# Editing a minibinder against the DDX43 helicase domain

The target is the C-terminal helicase domain of human DDX43, a probable ATP-dependent RNA helicase.

Target sequence: SVKQNIIVTTEEEKWSHMQTFLQSMSSTDKVIVFVSRKAVADHLSSDLILGNISVESLHGDREQRDREKALENFKTGKVRILIATDLASRGLDVHDVTHVYNFDFPRNIEEYVHRIGRTGRAGRTGVSITTLTRNDWRVASELINILERANQSIPEELVSMA

Starting binder: MPKPTSKEFDKAWDGILIFFAKARKKGIKVSPKMKELFFELAALLLQNFDKFEPTGKSISPDHVTDEFTEEDLELMSEENFEKLIKLFR

The predicted pose of the binder on its target:
């Protein structure tokens, strides 16, 4: 099962929320951070590296050898943070992912389910954390529907957006 | 009968994603009935995801993009797509 945490915030605060989460990770936590665009993946990866945080990224602009190396480092735990776009993660089956962090809400609601399904596998429970802004209002009712049917908490801020 | 694997689940879910991608590309509205089935399936899977068997294998697509390619979309035939659309009118 997957526990779904929703944070309604601002674009400028998204980075701060993610940093707070990443700083709170235990040594056994392994996280996939989802972003919607390759440029955002590169930007976040660069900023994390400048902050001395080990990270790998996975998106279509990377060469195949680099993608394979990034995946191996993530699978073995050498690197515990993987930044990925939706299609770059397709077929990714890493059994010990503990968290999915949706930095950007996906382009559509069915991708949300696909993303959070990267955790909570192989007899494990998982945690998803999703940041939204009020500009994401169009997805609010569909997201509430998923949360309700899965018996998850729904923040008042998300309800106010619907 | 063996339990479904994470790989088999991912393939099935890719089919759902491809269906919605084809509908969006064609400008076809998905019926309320199909959306209800999607939400029911999503809830059941999210509540039971831990019951699927691990495959131990990570599969990267040969071509990685931000969108499904035409090759990806052709994994669902036009005949099967039209059948699904008609079922959920």
């Amino acid at each position: 099962s997957v526990k779904q945490n929703i944070i309604v915030t601002t674009e400028e605060e998204k980075w701060s929320h993610m940093q707070t989460f990443l700083q709170s990770m235990s040594s056994t936590d392994k996280v996939i951070v989802f972003v919607s665009r390759k440029a955002v993946a590169d930007h976040l990866s660069s900023d994390l590296i400048l902050g001395n945080i080990s990270v790998e990224s996975l998106h279509g602009d990377r060469e195949q050898r680099d993608r394979e190396k990034a995946l191996e480092n993530f699978k073995t735990g050498k690197v515990r943070i993987l930044i990925a776009t939706d299609l770059a993660s397709r077929g990714l089956d890493v059994h010990d992912v503990t968290h999915v962090y949706n930095f950007d809400f996906p382009r559509n609601i069915e991708e949300y389910v696909h993303r959070i399904g990267r955790t909570g596998r192989a007899g494990r429970t998982g945690v998803s954390i999703t940041t939204l802004t009020r500009n994401d209002w169009r997805v609010a009712s569909e997201l509430i529907n998923i949360l309700e049917r899965a018996n998850q908490s729904i923040p008042e801020e998300l309800v106010s957006m619907a | 009968m063996p339990k479904p694997t994470s790989k088999e689940f991912d393939k099935a879910w890719d089919g759902i994603l491809i269906f919605f991608a084809k509908a969006r590309k064609k400008g076809i509205k998905v019926s309320p009935k199909m959306k209800e089935l999607f939400f029911e399936l999503a809830a059941l899977l999210l509540q039971n995801f831990d019951k699927f068997e691990p495959t131990g294998k990570s599969i990267s697509p040969d071509h990685v993009t931000d969108e499904f390619t035409e090759e990806d979309l052709e994994l669902m035939s036009e005949e099967n797509f039209e059948k699904l659309i008609k079922l959920f009118r």

Every structure and binding outcome here is a computed prediction, not a measurement.

## W to L at position 13

W13 lies in helix 1 of the starting binder, which has no reliable placement on the target. Is there any binding benefit from leucine?

No predicted benefit, no harm. This candidate also lacks a reliable placement, and the start remains the working design.

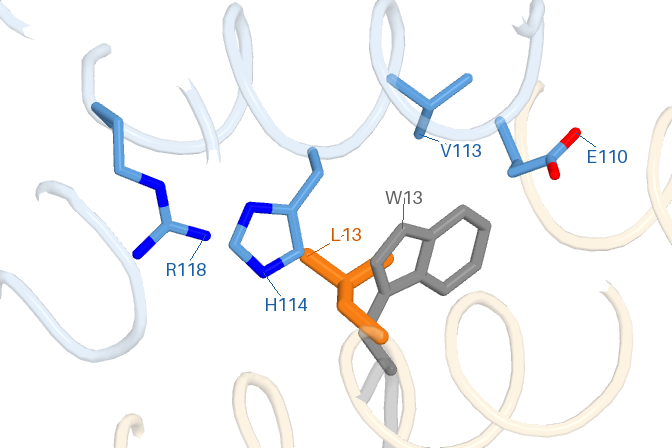
W to L at position 13, with the old side chain gray, the new one orange, and target E110, V113, H114 and R118 blue. These views use one predicted model apiece and draw its polar contacts as dashes; only those that persist from model to model count as bonds in the text.

## L to Y at position 46, E to W at position 67

Binder L46 is in helix 2 and E67 in a loop, neither with dependable contacts. Is this doubly aromatic candidate worse at binding than the working design?

Yes, it is predicted to be worse. Its position stays uncertain, so contacts cannot say why.

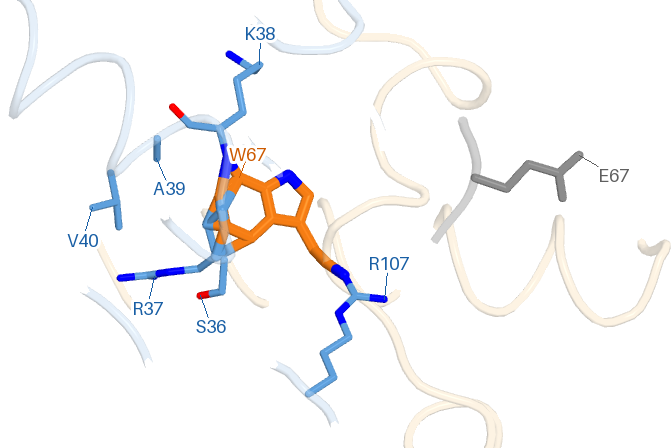
E to W at position 67 near target R37, K38 and R107, with the old binder overlaid on the new pose.

## L to F at position 17

Binder L17, in helix 1, has no established partner. Does binding get worse or better with phenylalanine?

Worse, the prediction says. The larger ring leaves the binder's placement unresolved, and leucine stays.

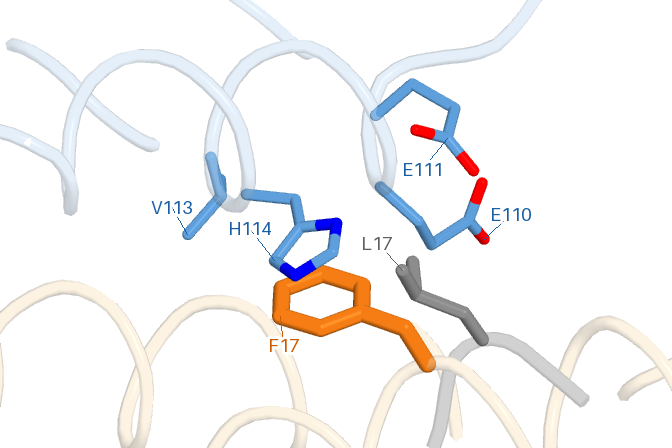
L to F at position 17 near target E110, E111, V113 and H114.

## L to K at position 17

Is there any benefit from giving the same binder position a positive charge?

None: it is a predicted liability. Again there is no trustworthy interface to interpret.

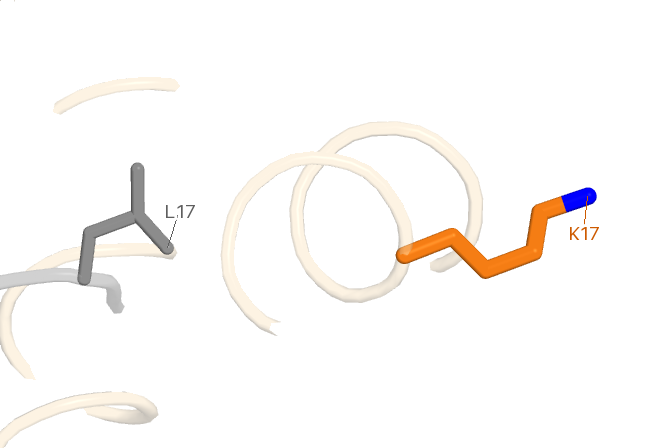
L to K at position 17, with the old binder overlaid on the new pose and no target residue close enough to draw.

## F to E at position 39, E to Q at position 40

These neighbors in binder helix 2 have no dependable contacts. Does editing both make binding worse?

No, predicted binding improves, and this becomes the working design. The binder now has a defined placement. Its E39 rests against target N145 and I146 and hydrogen-bonds to N145, despite the like charge of target E142 nearby. Binder Q40 meets target R149. A polar side chain may suit this partly polar helix better than phenylalanine, though neither edit is tested alone.

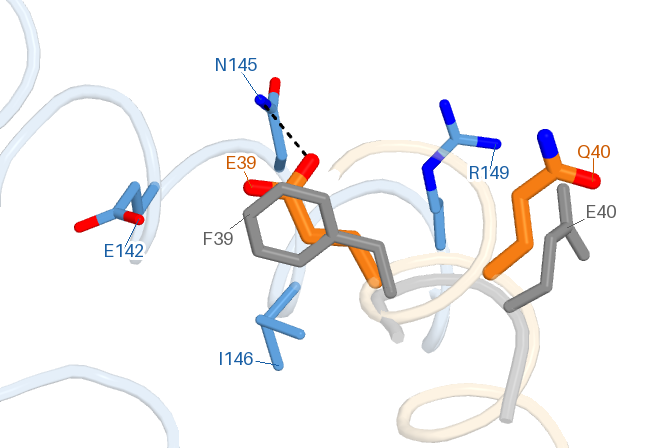
F to E at position 39 and E to Q at position 40, with target E142, N145, I146 and R149.

## F to R at position 38

F38, in binder helix 2, lies against target E110. Does binding get worse or better with arginine?

Worse, most likely: the modelled binder loses its settled placement. Although arginine could pair with glutamate, this spot seems to need hydrophobic bulk. F38 stays.

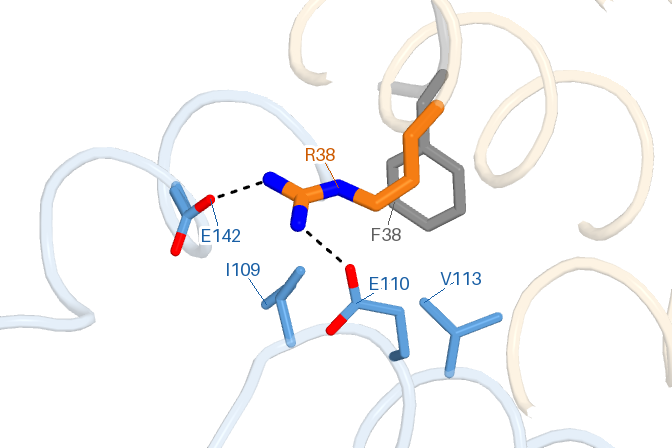
F to R at position 38 near target I109, E110, V113 and E142.

## Q to E at position 40, F to A at position 49

In binder helix 2, Q40 touches target R149, while F49 covers target G117 and R121. Is there any benefit from this pair?

Yes, a predicted benefit, and both edits carry forward. Binder E40 still touches R149, A49 only grazes target V2 and G120 through A122, and F38 gains target I109. Glutamate may complement the arginine's charge, or alanine may let the helix sit closer to the target's glycine-rich loop.

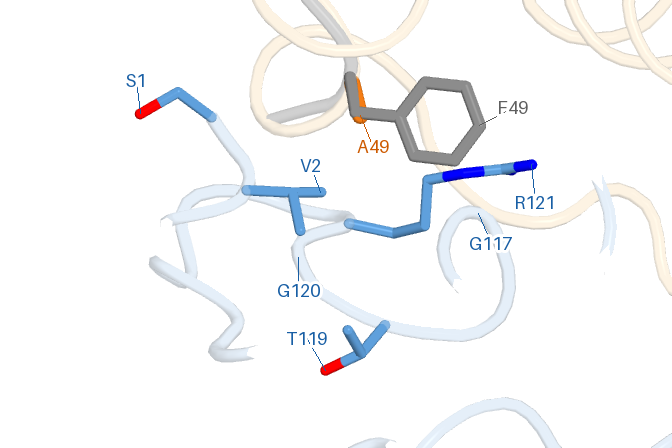
F to A at position 49 near target V2, G117, G120 and R121.

## F to N at position 20, A to L at position 49

F20, in binder helix 1, contacts target E110, and A49 skims the target's G120 loop. Is this candidate worse at binding?

No, it is computed to be about equivalent, and the working design stands. Binder N20 still meets E110 and L49 reaches target G117 and R121, but binder R24 loses its salt bridge to E110. Gains and losses may cancel.

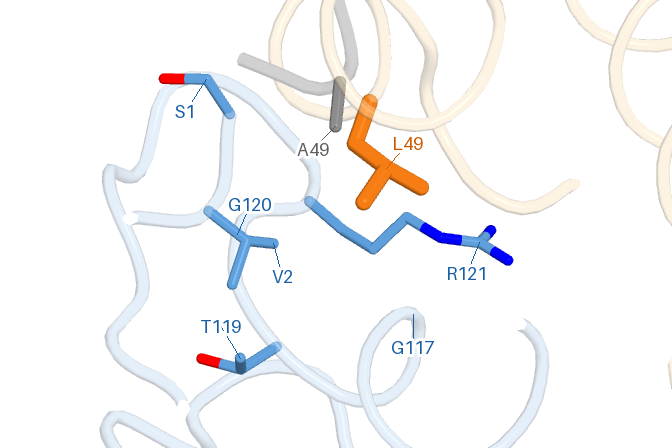
A to L at position 49 near target V2, G117, G120 and R121.

## L to S at position 17, D to S at position 50

Binder L17 leans on target H114. D50, in binder helix 2, hydrogen-bonds to the backbone of target S1, G120 and G123. Do two serines make binding worse or better?

Worse, by prediction. Both keep the old partners, while S17 adds a hydrogen bond to target E111 and S50 a backbone bond to target A122. Those additions may not repay the loss of leucine's hydrophobic surface or aspartate's charge.

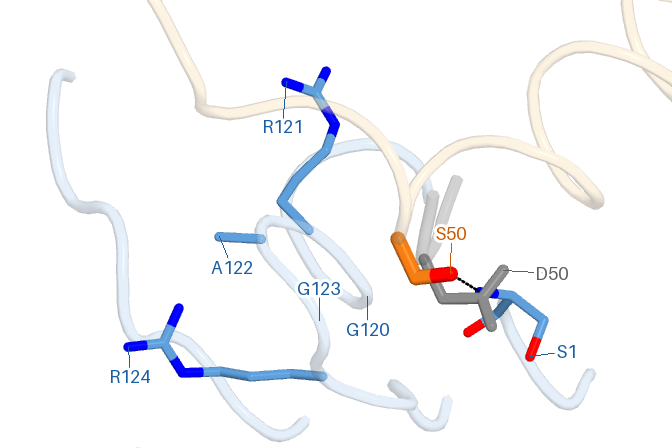
D to S at position 50 near target S1, G120, A122 and G123.

## F to Y at position 52, S to G at position 58

In the binder's loop, F52 shares a backbone hydrogen bond with target A122, and S58 bonds to the backbone of target L92. Is there any benefit from editing both?

None: the pair is a predicted liability. Y52 keeps its bond, but G58 merely brushes target G91. Glycine removes a hydroxyl and may loosen the loop, though tyrosine could share the blame.

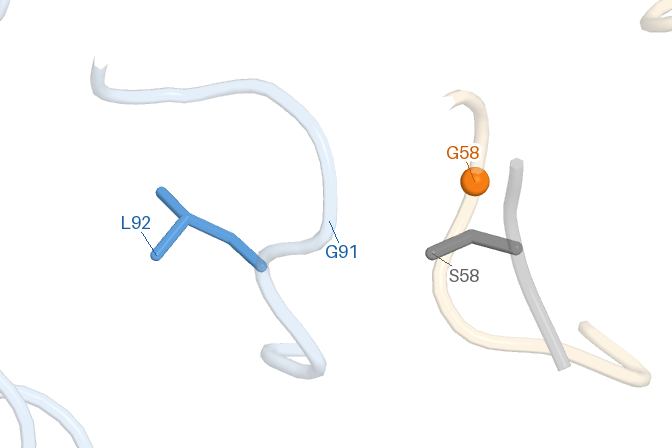
S to G at position 58 near target G91 and L92.

## W to R at position 13, E to W at position 53

Binder W13 now covers target V113, H114 and G117, while loop residue E53 touches target A122. Is this candidate worse at binding?

Yes, it is predicted to be worse. W53 adds target H95, but R13 trades tryptophan's packing for a bond to the G117 backbone and sits near target R121. Lost packing and repulsion between the arginines are plausible causes.

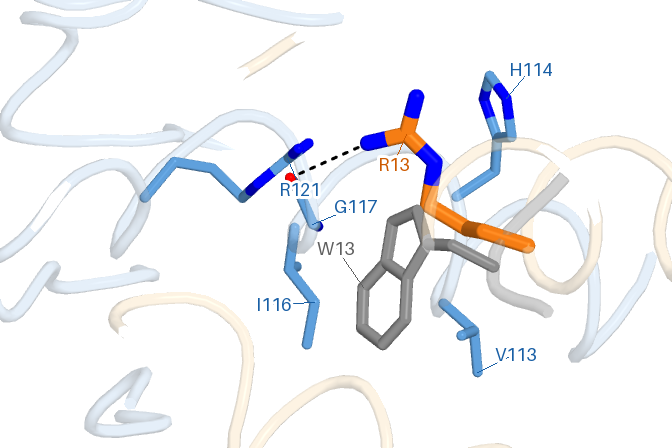
W to R at position 13 near target V113, H114, G117 and R121.

## P to E at position 61

P61, in the binder's loop, makes no lasting target contact. Does binding get worse or better with glutamate?

Better, the prediction says, and E61 joins the working design. It hydrogen-bonds to target N108, despite the nearby negative charge of target E111. Binder D14 gains a salt bridge to target R118, and D62 reaches target L87. Removing proline may also free the loop to fit this surface.

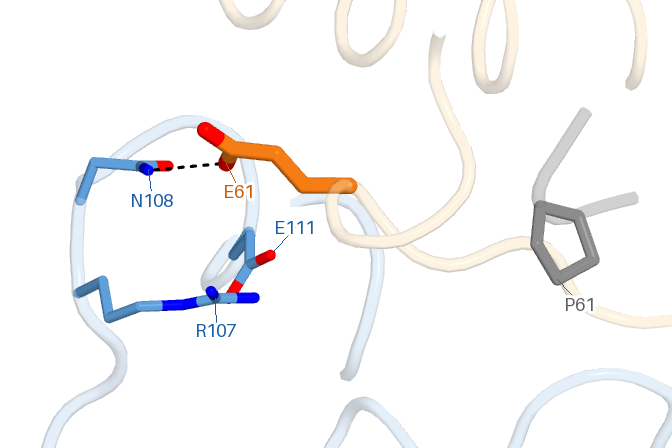
P to E at position 61 near target R107, N108 and E111, with the old binder overlaid on the new pose.

## K to R at position 35, I to K at position 59

K35, in binder helix 2, forms a salt bridge with target E142, and loop residue I59 grazes target H114. Is there any benefit from these edits?

None: predicted binding is far worse, and the binder's placement becomes unreliable. Arginine might disturb the bridge's geometry, or lysine might put charge where the loop needs a hydrophobic residue. The two effects cannot be separated.

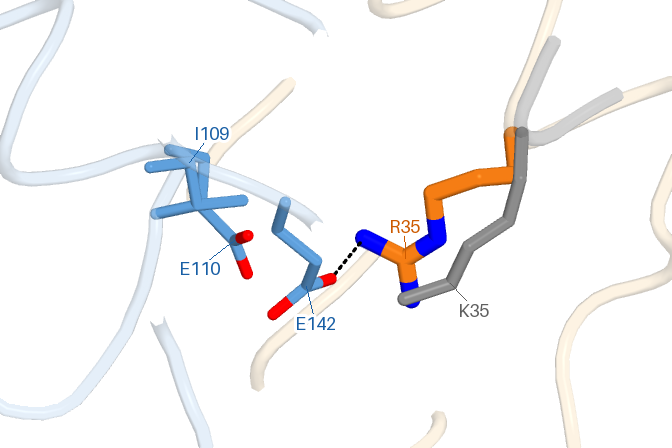
K to R at position 35 near target I109, E110 and E142.

## W to Y at position 13

Binder W13 still rests on target V113, H114 and G117. Is tyrosine worse for binding?

No, it is modelled as about equivalent, so W13 stays. Y13 touches H114 and G117 and hydrogen-bonds to the backbone of V113 and G117, while binder D14 loses its bridge to target R118. The trade appears even.

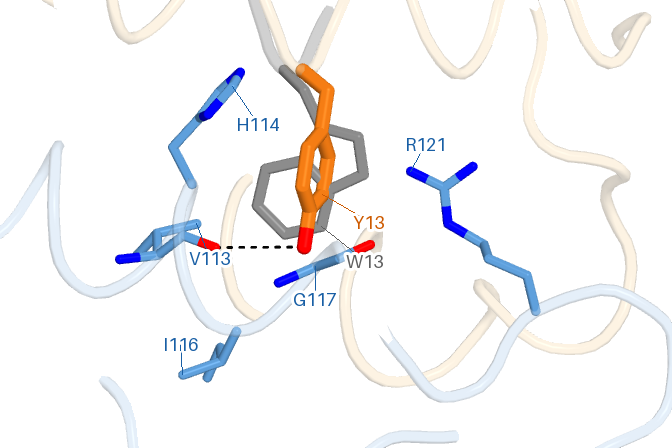
W to Y at position 13 near target V113, H114 and G117.

## D to E at position 62

Binder loop residue D62 touches target L87 and forms a salt bridge with target R107. Does a longer acid make binding worse or better?

Worse, by prediction. E62 keeps both contacts, but binder D50 and E53 lose interactions with target A122, and D14 loses its bridge to target R118. The extra methylene may shift the binder at a cost elsewhere.

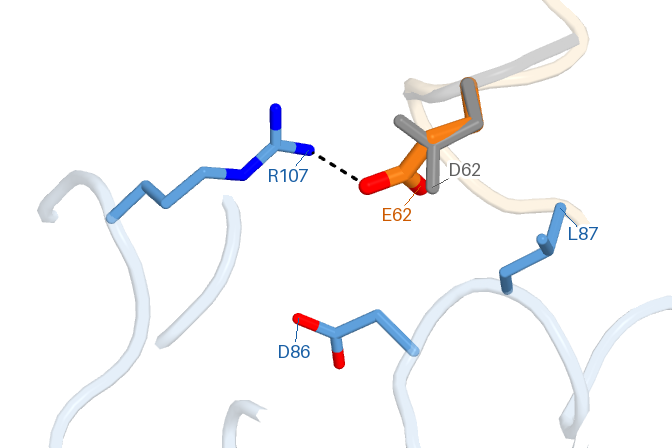
D to E at position 62 near target D86, L87 and R107.

## W to L at position 13, in the edited binder

With binder W13 seated against target V113, H114 and G117, is there any benefit from leucine?

Yes, a predicted benefit, and L13 enters the working design. It keeps those partners and adds target R118, while binder L46 gains target V113. A compact hydrophobic side chain probably fits this helix more closely than a ring. The same edit is neutral in the starting binder, perhaps because there is no settled interface to refine.

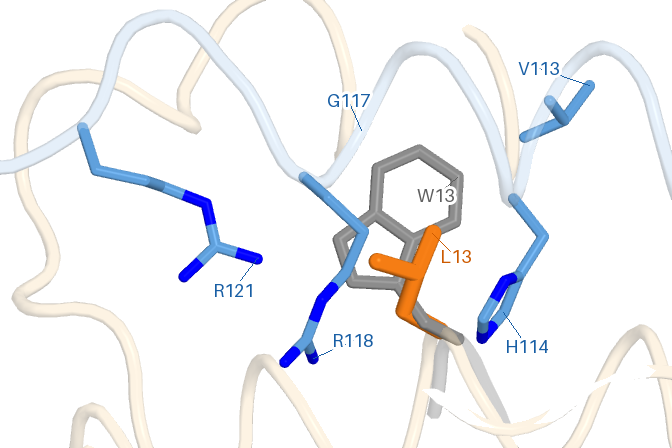
W to L at position 13 near target V113, H114, G117 and R118.

## L to Y at position 13, D to S at position 50

Binder L13 contacts target V113, H114, G117 and R118, and D50 bonds to the target backbone at S1, G120, A122 and G123. Is this candidate worse at binding?

Yes, it is predicted to be worse. S50 preserves those bonds and Y13 adds its own to the target backbone, but Y13 misses R118 and binder D10 loses its salt bridge there. Since tyrosine only matches tryptophan, giving up leucine probably contributes, and serine may too.

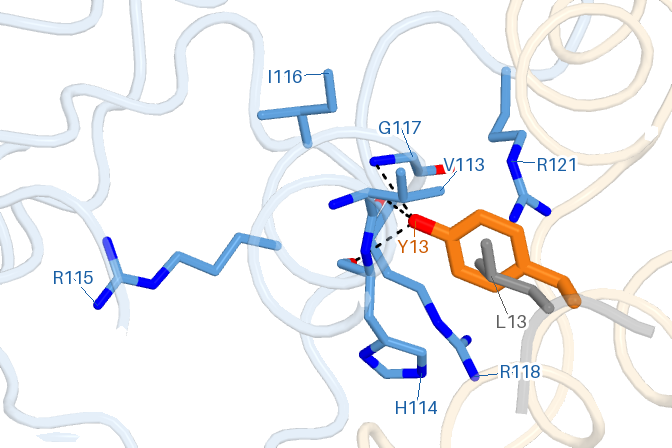
L to Y at position 13 near target V113, H114, G117 and R118.

## E to F at position 61

Binder E61 hydrogen-bonds to target N108, close to the like-charged target E111. Does binding get worse or better with phenylalanine?

Worse, the prediction says, so E61 stays. F61 lies against target L87 and R90 instead, and binder K35 loses its bridge to target E142. The polar link to N108 seems worth more than the new packing.

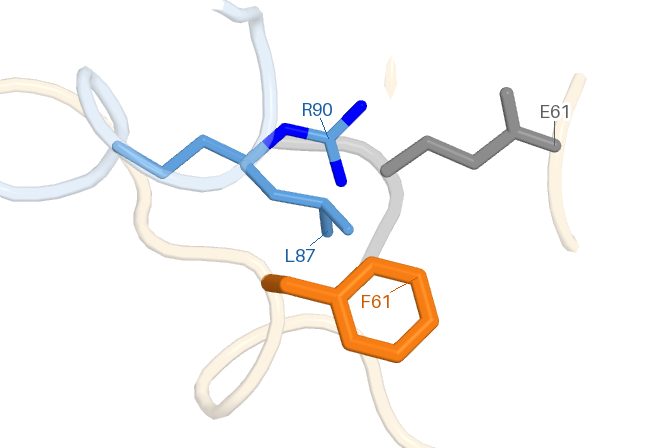
E to F at position 61 near target L87 and R90, with the old binder overlaid on the new pose.

## What this target wants from a binder

The best design carries W to L at position 13, F to E at position 39, F to A at position 49 and P to E at position 61. Its predicted binding is far better than the start's, with a confidently modelled interface.

Final binder: MPKPTSKEFDKALDGILIFFAKARKKGIKVSPKMKELFEELAALLLQNADKFEPTGKSISEDHVTDEFTEEDLELMSEENFEKLIKLFR

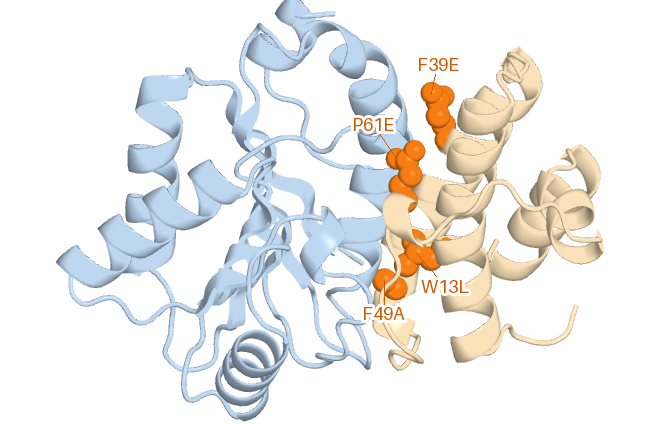
The final complex, with the target pale blue, the binder pale orange and side chains that differ from the start as orange spheres.

The predictions favor a hydrophobic center on the target helix running from I109 to R118, supplied by binder L13, L17, F38 and L46. Leucine does best among the residues tried at position 13. Alanine suffices at position 49, where leucine also appears tolerated.

Around that center, they favor polar partners: binder E39 for target N145, E61 for target N108, K35 for target E142, and the short acid D62 for target R107. Binder D10 pairs with target R118 and R121, while D50 and S58 bond to the backbone of target loops.

They disfavor arginine at binder position 38, phenylalanine or proline at 61, and a longer acid at 62. Paired edits also cast doubt on arginine at 13, phenylalanine at 39, serine at 50, and especially arginine at 35 with lysine at 59. Extra hydrogen bonds alone do not ensure better predicted binding, so each should be weighed against the packing and salt bridges it displaces.